Student: What is the target, and where is its site?

Tutor: It is ThiS, a sulfur carrier protein from Victivallales. The site covers strand residues V32 to V34 and N57 to R60, nearby loops and helix residues, and the tail from I61 to G65.

Student: The target sequence is: MEILWNGVPREISGGITVAEFLAACGMKPEAVVVELNDEITGAEELCRRLNAGDRLNAFRIVAGG

The starting antibody Fv is: VH: QVQLVQSGAEVKKPGSSVKVSCKASGGTDKIVIISWVRQAPGQGLEWMGWIIASLGSANYAQKFQGRVIITADESSNTAYMELNSLKSEDTAVYYCAKAGFDEDDLPKGELMLYLAIWGQGTMVTVSS VL: DIVLTQTPLSLPVSLGDQASISCRSSQSLLGSNGKTSLHWYLQKPGQSPKLLIYKVSNRASGVPDRFSGSGSGTDFTLKISRVEAEDLGVYFCSQLSEDLSFTFGAGTKLELK

Backbone model:
Amino acid sequence: MEILWNGVPREISGGITVAEFLAACGMKPEAVVVELNDEITGAEELCRRLNAGDRLNAFRIVAGG
Amino acid sequence: QVQLVQSGAEVKKPGSSVKVSCKASGGTDKIVIISWVRQAPGQGLEWMGWIIASLGSANYAQKFQGRVIITADESSNTAYMELNSLKSEDTAVYYCAKAGFDEDDLPKGELMLYLAIWGQGTMVTVSS
Amino acid sequence: DIVLTQTPLSLPVSLGDQASISCRSSQSLLGSNGKTSLHWYLQKPGQSPKLLIYKVSNRASGVPDRFSGSGSGTDFTLKISRVEAEDLGVYFCSQLSEDLSFTFGAGTKLELK
């Protein structure tokens, strides 16, 4: 299935959760603000399965140095 | 403009705990990250930790790990800081501060944080 | 841990003077993304700290243009071109470290001679 990941089409396995996808991208969920379909996700939504056509953005908290 | 209003001053005995509240009003920001910073009398600023309100995920300064608990209640737009096992050296003004970030960094997937808006402070006095 | 060292700790001035405050970090603050998480706050007497400058040189909303920030790597400077009475107080630099914690300099007190 295909999602829009940070504005770019991405092929993913069916049935994968938001948390599993973020982990596969090398991200720590506790330091990433996640937006799914224009809404900021809470902890409970990280266990939600991704659907075809979902728009997923992640904003990493970063240090400049 | 977001305004942060903190709970009132507290006087505590050594060994007790304090819980300070920080209510945000006037804002509609999607991304809410609240830091807690304290200032002992005549001293500088000391960061205690933050919380990502949407996740309930807190990150603590090493000095406070195990003594501080930071929580958030999104339904009331309120963050809390609880400091346990109080000592006289915990006498300080406790501030909450809402993080700001440059919106130009969002398309890059980045949040570079600074402490944009500060509450009025809550004096906590620990005395025997 | 990154240590921020501010100099001077006290800066006596007359109104109308130019003032310069230094912040030095124990490690480079230049990120791999080419950005630097170095910020300045002003705490006026009896008030909460307020954001003055973010990301080295960007003035926060409502901050007069007599304030300017500069620097790179480990050395950063806040300048005030003409000190006014409302500028008196304690200036703190801060940074967001790689372990995602804020640290602050000890502060520089800008005060009248």

Tutor: Numbering runs sequentially along each chain. H: and L: mark the binder's heavy and light chains, and unprefixed residues are the target's. Every structure and outcome here is predicted, with no measurement behind it. Each round is compared with the parent, the best design so far.

Student: Round 1 changes G to R at position H:109 and K to E at L:35. The glycine, in CDR-H3, hydrogen-bonds backbone to backbone with R60, and the lysine grazes G64. Does binding go down?

Tutor: Yes, it is predicted to go down, so the parent stays. H:R109 adds contacts with N6 and F59, but L:E35 has no steady partner, and H:K30 and H:I52 lose contacts. Those losses may outweigh the gains.

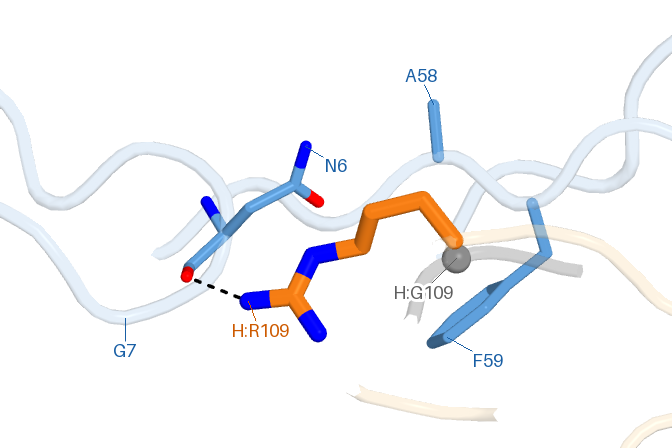
G to R at H:109 near N6 and F59, with the old side chain gray, the new one orange and target residues blue. Throughout, dashed lines are the polar contacts of just the one model drawn; a bond that most other predictions lack is treated as absent in the text.

Student: Round 2 changes L to N at H:106, which rests on F59, and G to E at L:31, which bonds to the G64 backbone. Would that strengthen the grip?

Tutor: No, the modelled grip weakens greatly. L:E31 lies along A63 to G65, but H:N106 only brushes N6 and F59, and H:L111 leaves V33. Lost hydrophobic packing is a plausible cause.

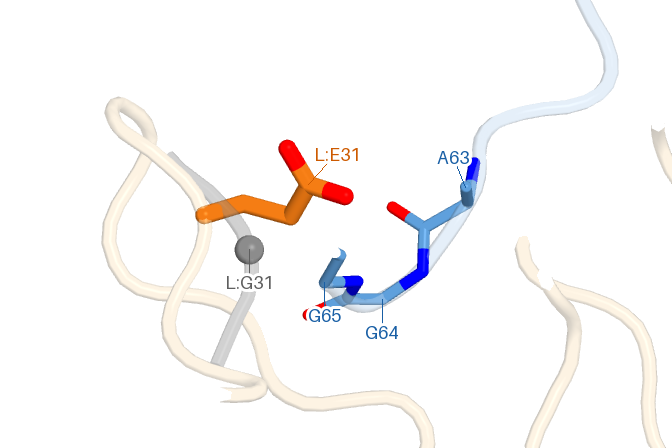
G to E at L:31, with A63, G64 and G65.

Student: Round 3 changes L to P at L:30, which skims G64 and G65, and L to E at L:100, which sits against I61. Say what that does to the interaction.

Tutor: It loosens the predicted interaction. L:P30 meets A63, but L:E100 hardly reaches I61, which also loses H:I52. A carboxylate probably suits that greasy side chain poorly.

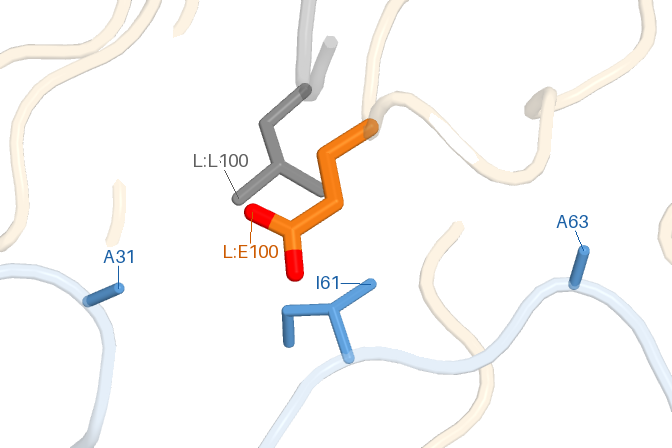
L to E at L:100, with A31, I61 and A63.

Student: Round 4 changes E to F at L:98, which lies against A63 and G65. Does binding drop?

Tutor: Yes, computed binding drops. L:F98 loses G65 and only grazes A63. This mutation comes alone, so it suggests the small tail residues offer a ring little to pack against.

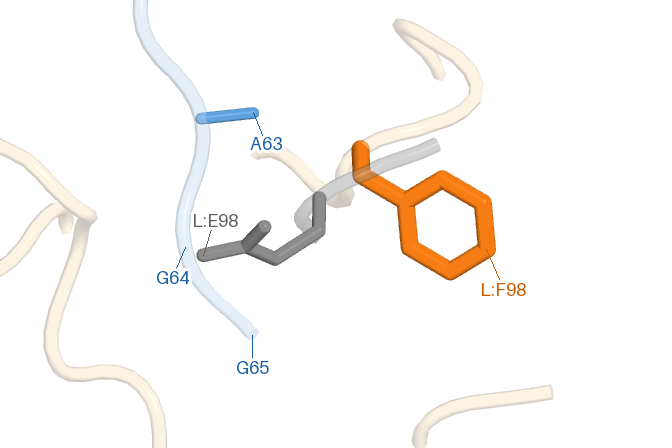
E to F at L:98, with A63, G64 and G65.

Student: Round 5 changes G to L at H:109, the backbone partner of R60, and L to S at L:96, which brushes I61 to A63. Would the grip strengthen?

Tutor: No, it is expected to weaken sharply. No reliable bound arrangement emerges, leaving no contacts to explain why.

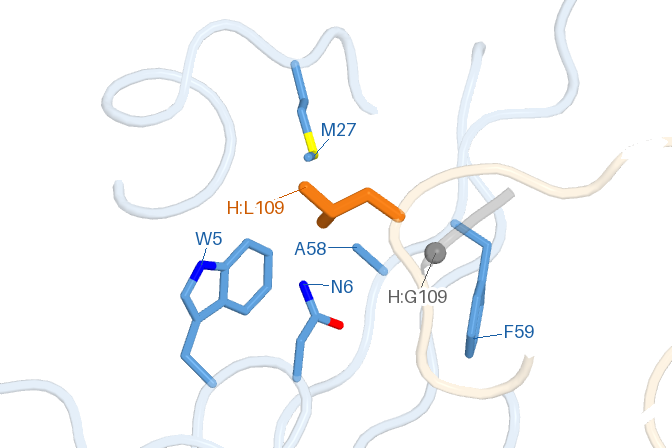
G to L at H:109, with N6, A58 and F59.

Student: Round 6 changes S to A at H:57, which touches E30, and L to I at H:111. That leucine contacts V33, F59 and I61 and bonds to the R60 and V62 backbones. What happens to the interaction?

Tutor: It loosens greatly in the prediction, and the binder's placement becomes uncertain. Isoleucine branches next to the backbone and might fit this spot badly, but the lost serine hydroxyl could also matter.

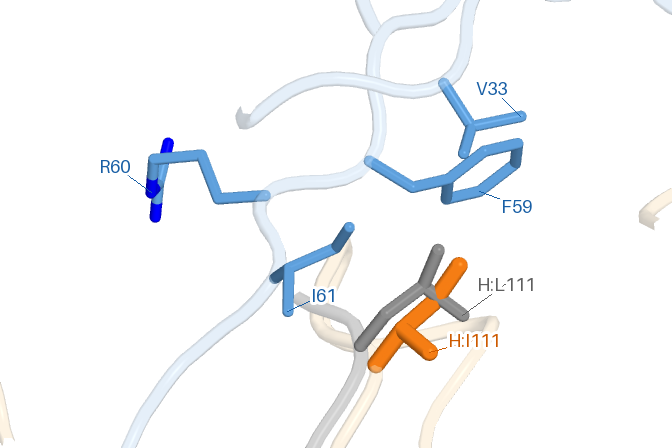
L to I at H:111, with V33, F59, R60 and I61.

Student: Round 7 changes K to P at H:30 in CDR-H1. The lysine forms a salt bridge with E35, bonds to the D38 backbone and leans on I40. Does binding go down?

Tutor: No, predicted binding goes up instead, and this becomes the parent. H:P30 merely grazes I40, so contacts don't explain the gain. Proline may steady the loop, and exposed salt bridges often contribute little.

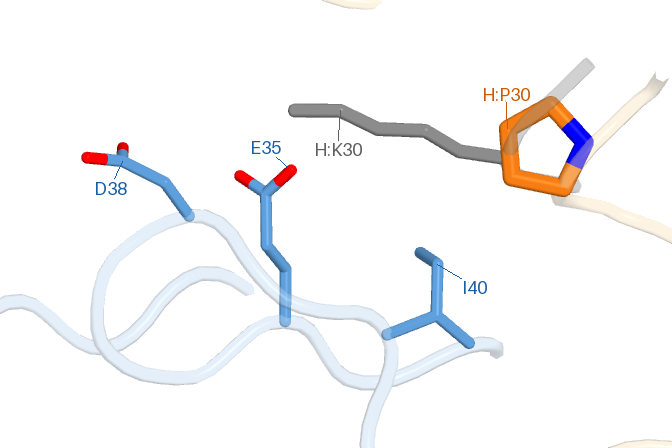
K to P at H:30, with E35, D38 and I40.

Student: Round 8 changes S to D at H:54, which skims I40 to A43, and L to M at H:106, next to F59. Would that strengthen the grip?

Tutor: No, the computed grip is far weaker, with no trustworthy complex. Aspartate might be repelled by backbone carbonyls, or methionine might cover F59 less well.

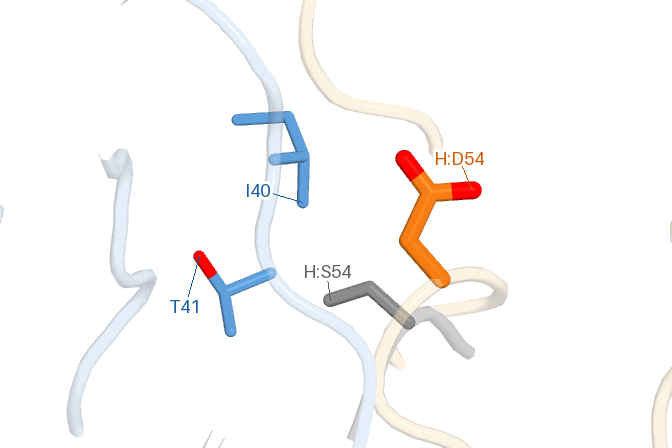
S to D at H:54, with I40 and T41.

Student: Round 9 changes L to S at L:29 and N to K at L:33. Both lightly touch the tail around G64. Say what that does.

Tutor: Nothing notable; the predicted interaction holds and the parent stays. L:S29 gains a backbone bond with G65, while L:K33 has no lasting contact. The tail seems to trade one light contact for another.

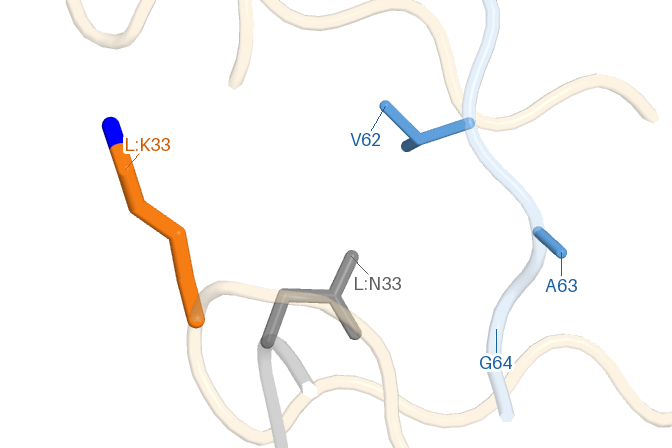
N to K at L:33, with V62, A63 and G64.

Student: Round 10 changes S to W at H:57 and S to H at L:28. The first serine bonds to the P29 backbone and nestles against P29 and E30; the second brushes G65. Does binding fall?

Tutor: Yes, modelled binding falls steeply, and no dependable structure results. Tryptophan may be too large there and, like the earlier alanine, lacks the hydroxyl.

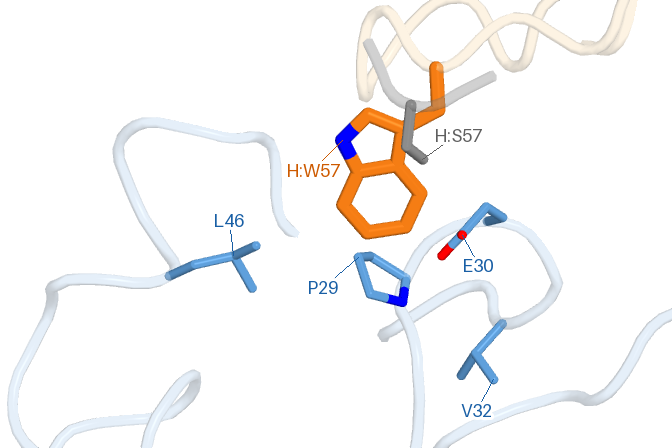
S to W at H:57, with P29, E30, V32 and L46.

Student: Round 11 changes L to V at H:55, which contacts P29, G42 and L46, and S to R at L:37, which grazes A63 and G64. Would the grip strengthen?

Tutor: No, the expected grip is much weaker, and the binder finds no clear placement. Valine may fall short of L46, or arginine may crowd the tail.

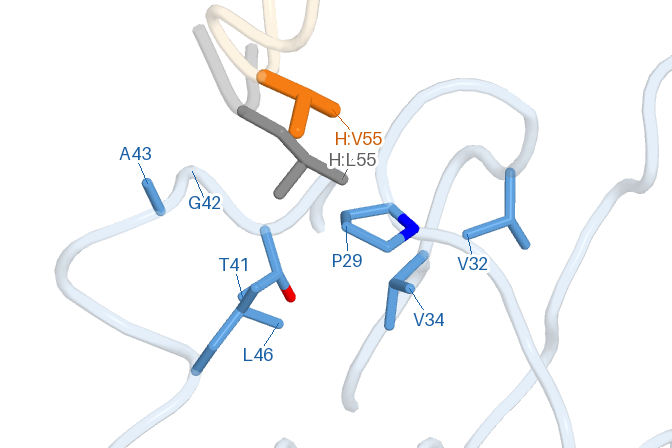
L to V at H:55, with P29, G42 and L46.

Student: Round 12 changes G to K at H:109 and L to W at H:111. Both bond to R60, and the leucine sits among V33, F59 and I61. What does that do?

Tutor: It greatly loosens the predicted interaction, leaving the complex unresolved. Together with the isoleucine variant, this hints that H:111 needs leucine's shape, though neither mutation comes alone.

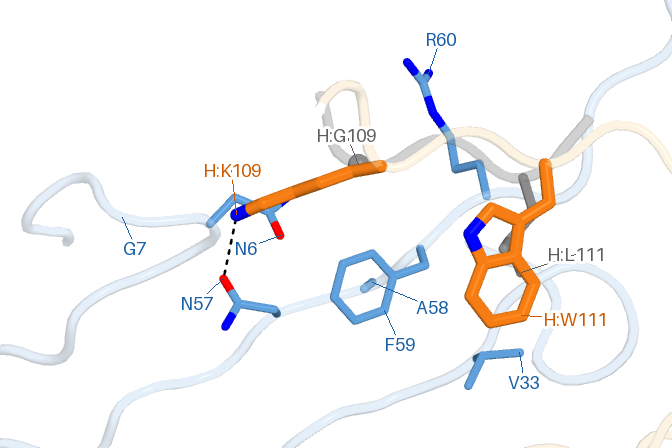
L to W at H:111 and G to K at H:109, with V33, F59 and R60.

Student: Round 13 changes I to M at H:31, which touches V33 and I40, and G to N at H:109, which pairs with R60. Does binding go down?

Tutor: No, computed binding rises, and both mutations enter the parent. H:M31 also reaches F59. H:N109 keeps the R60 bond, hydrogen-bonds to N6 and lies against F59. Covering that ring better may help, but the credit can't be divided.

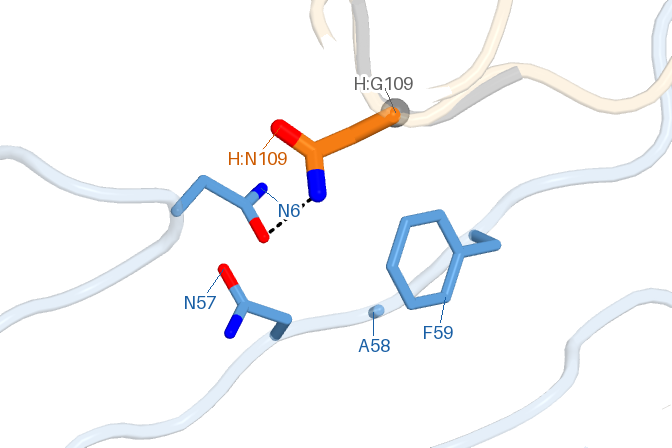
G to N at H:109, with N6, N57 and F59.

Student: Round 14 changes N to D at H:109, which engages N6, F59 and R60, and G to L at L:31, which skims G64. Would that strengthen the grip?

Tutor: No, the modelled grip weakens severely, with no credible bound structure. Aspartate puts charge beside F59 and gives up a hydrogen-bond donor. Alternatively, L:31 may need glycine, since its glutamate variant also fares badly.

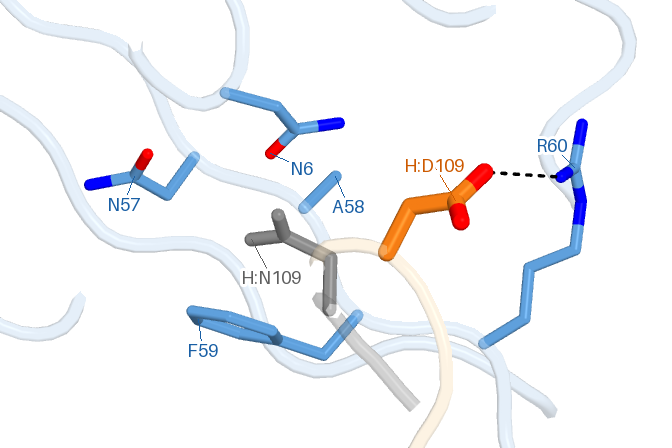
N to D at H:109, with N6, N57, F59 and R60.

Student: Round 15 changes P to E at H:30, now resting on I40, and N to Y at H:109, which bonds to N6 and R60 and touches F59. Say what that does.

Tutor: It tightens the predicted interaction, and both are carried forward. H:E30 still meets I40, so proline isn't essential. H:Y109 gives up the N6 hydrogen bond but keeps the R60 bond and spreads over N6, N57 and F59. That broader packing may be the benefit.

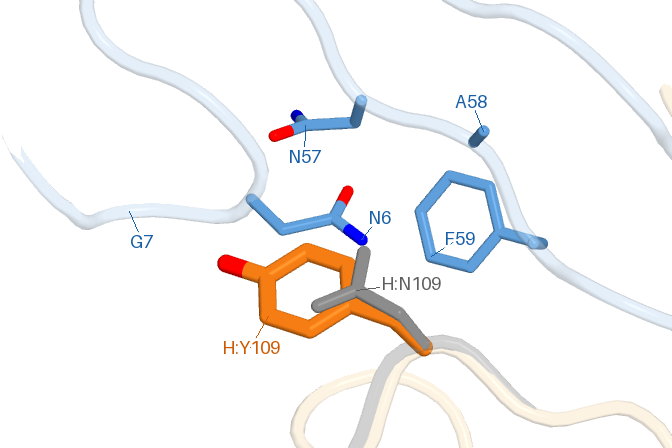
N to Y at H:109, with N6, N57 and F59.

Student: Round 16 changes Y to W at H:109, which covers N6, N57 and F59, and L to N at H:113, which contacts I61. Does binding decline?

Tutor: Yes, expected binding declines sharply, and no placement is convincing. The larger ring may not fit, or I61 may miss its hydrophobic partner.

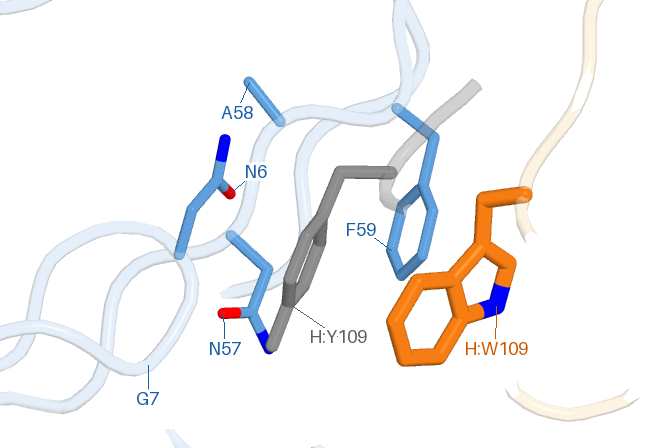
Y to W at H:109, laid onto the parent's structure, with N6, N57 and F59.

Student: Round 17 changes M to I at H:31, which touches V33, I40 and F59, and Y to R at H:109, which covers N6, N57 and F59. Would the grip strengthen?

Tutor: No, the predicted grip weakens. H:R109 hydrogen-bonds to N57 and still reaches F59, but H:I31 keeps only V33, which H:I33 now leaves. Thinner hydrophobic packing is a likely cause.

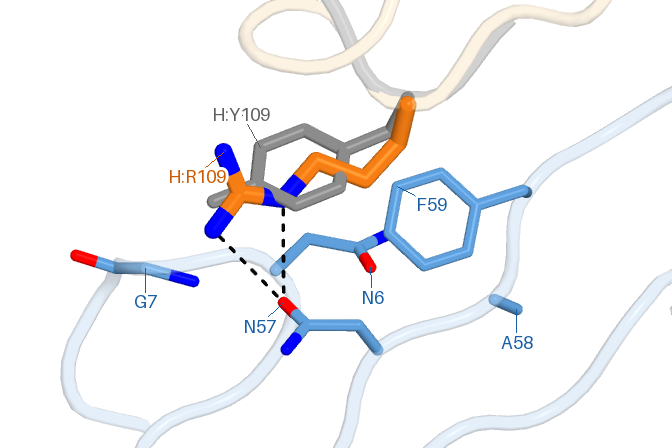
Y to R at H:109, with N6, N57 and F59.

Student: Which design is best overall?

Tutor: The one from round 15, carrying H:E30, H:M31 and H:Y109. It is predicted to bind far better than the start, with a confidently modelled interface.

Its sequence is: VH: QVQLVQSGAEVKKPGSSVKVSCKASGGTDEMVIISWVRQAPGQGLEWMGWIIASLGSANYAQKFQGRVIITADESSNTAYMELNSLKSEDTAVYYCAKAGFDEDDLPKYELMLYLAIWGQGTMVTVSS VL: DIVLTQTPLSLPVSLGDQASISCRSSQSLLGSNGKTSLHWYLQKPGQSPKLLIYKVSNRASGVPDRFSGSGSGTDFTLKISRVEAEDLGVYFCSQLSEDLSFTFGAGTKLELK

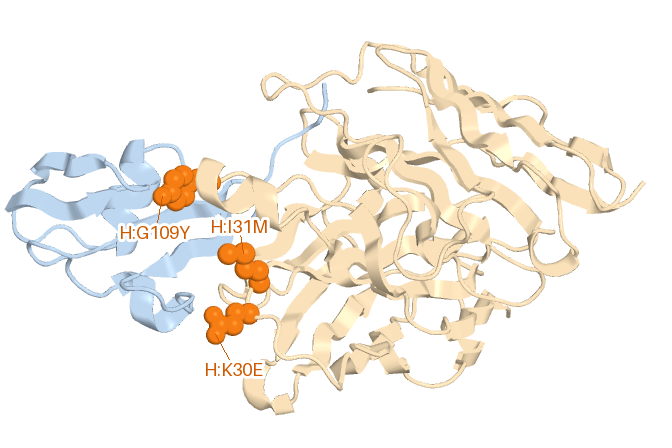
The final complex, with the target pale blue, the binder pale orange and side chains that differ from the start as orange spheres.

Student: What does this target want from a binder?

Tutor: The predictions favor hydrophobic cover for V33, I40, F59 and I61: methionine at H:31, isoleucine at H:33, and leucines at H:106, H:111, H:113 and L:100. They keep the backbones of H:109 and H:111 paired with R60 and V62. At H:109 they favor tyrosine, then asparagine, both neutral with a polar tip. In CDR-H2, they retain H:W50 against I61, leucine at H:55 reaching L46, and a small hydroxyl at H:57 beside P29.

They favor avoiding lysine at H:30, despite its salt bridge, and phenylalanine at L:98. Since the other mutations come in pairs, further cautions are less certain: avoid reshaping H:111, replacing the interface leucines with polar residues, putting charge at H:109, or enlarging L:G31.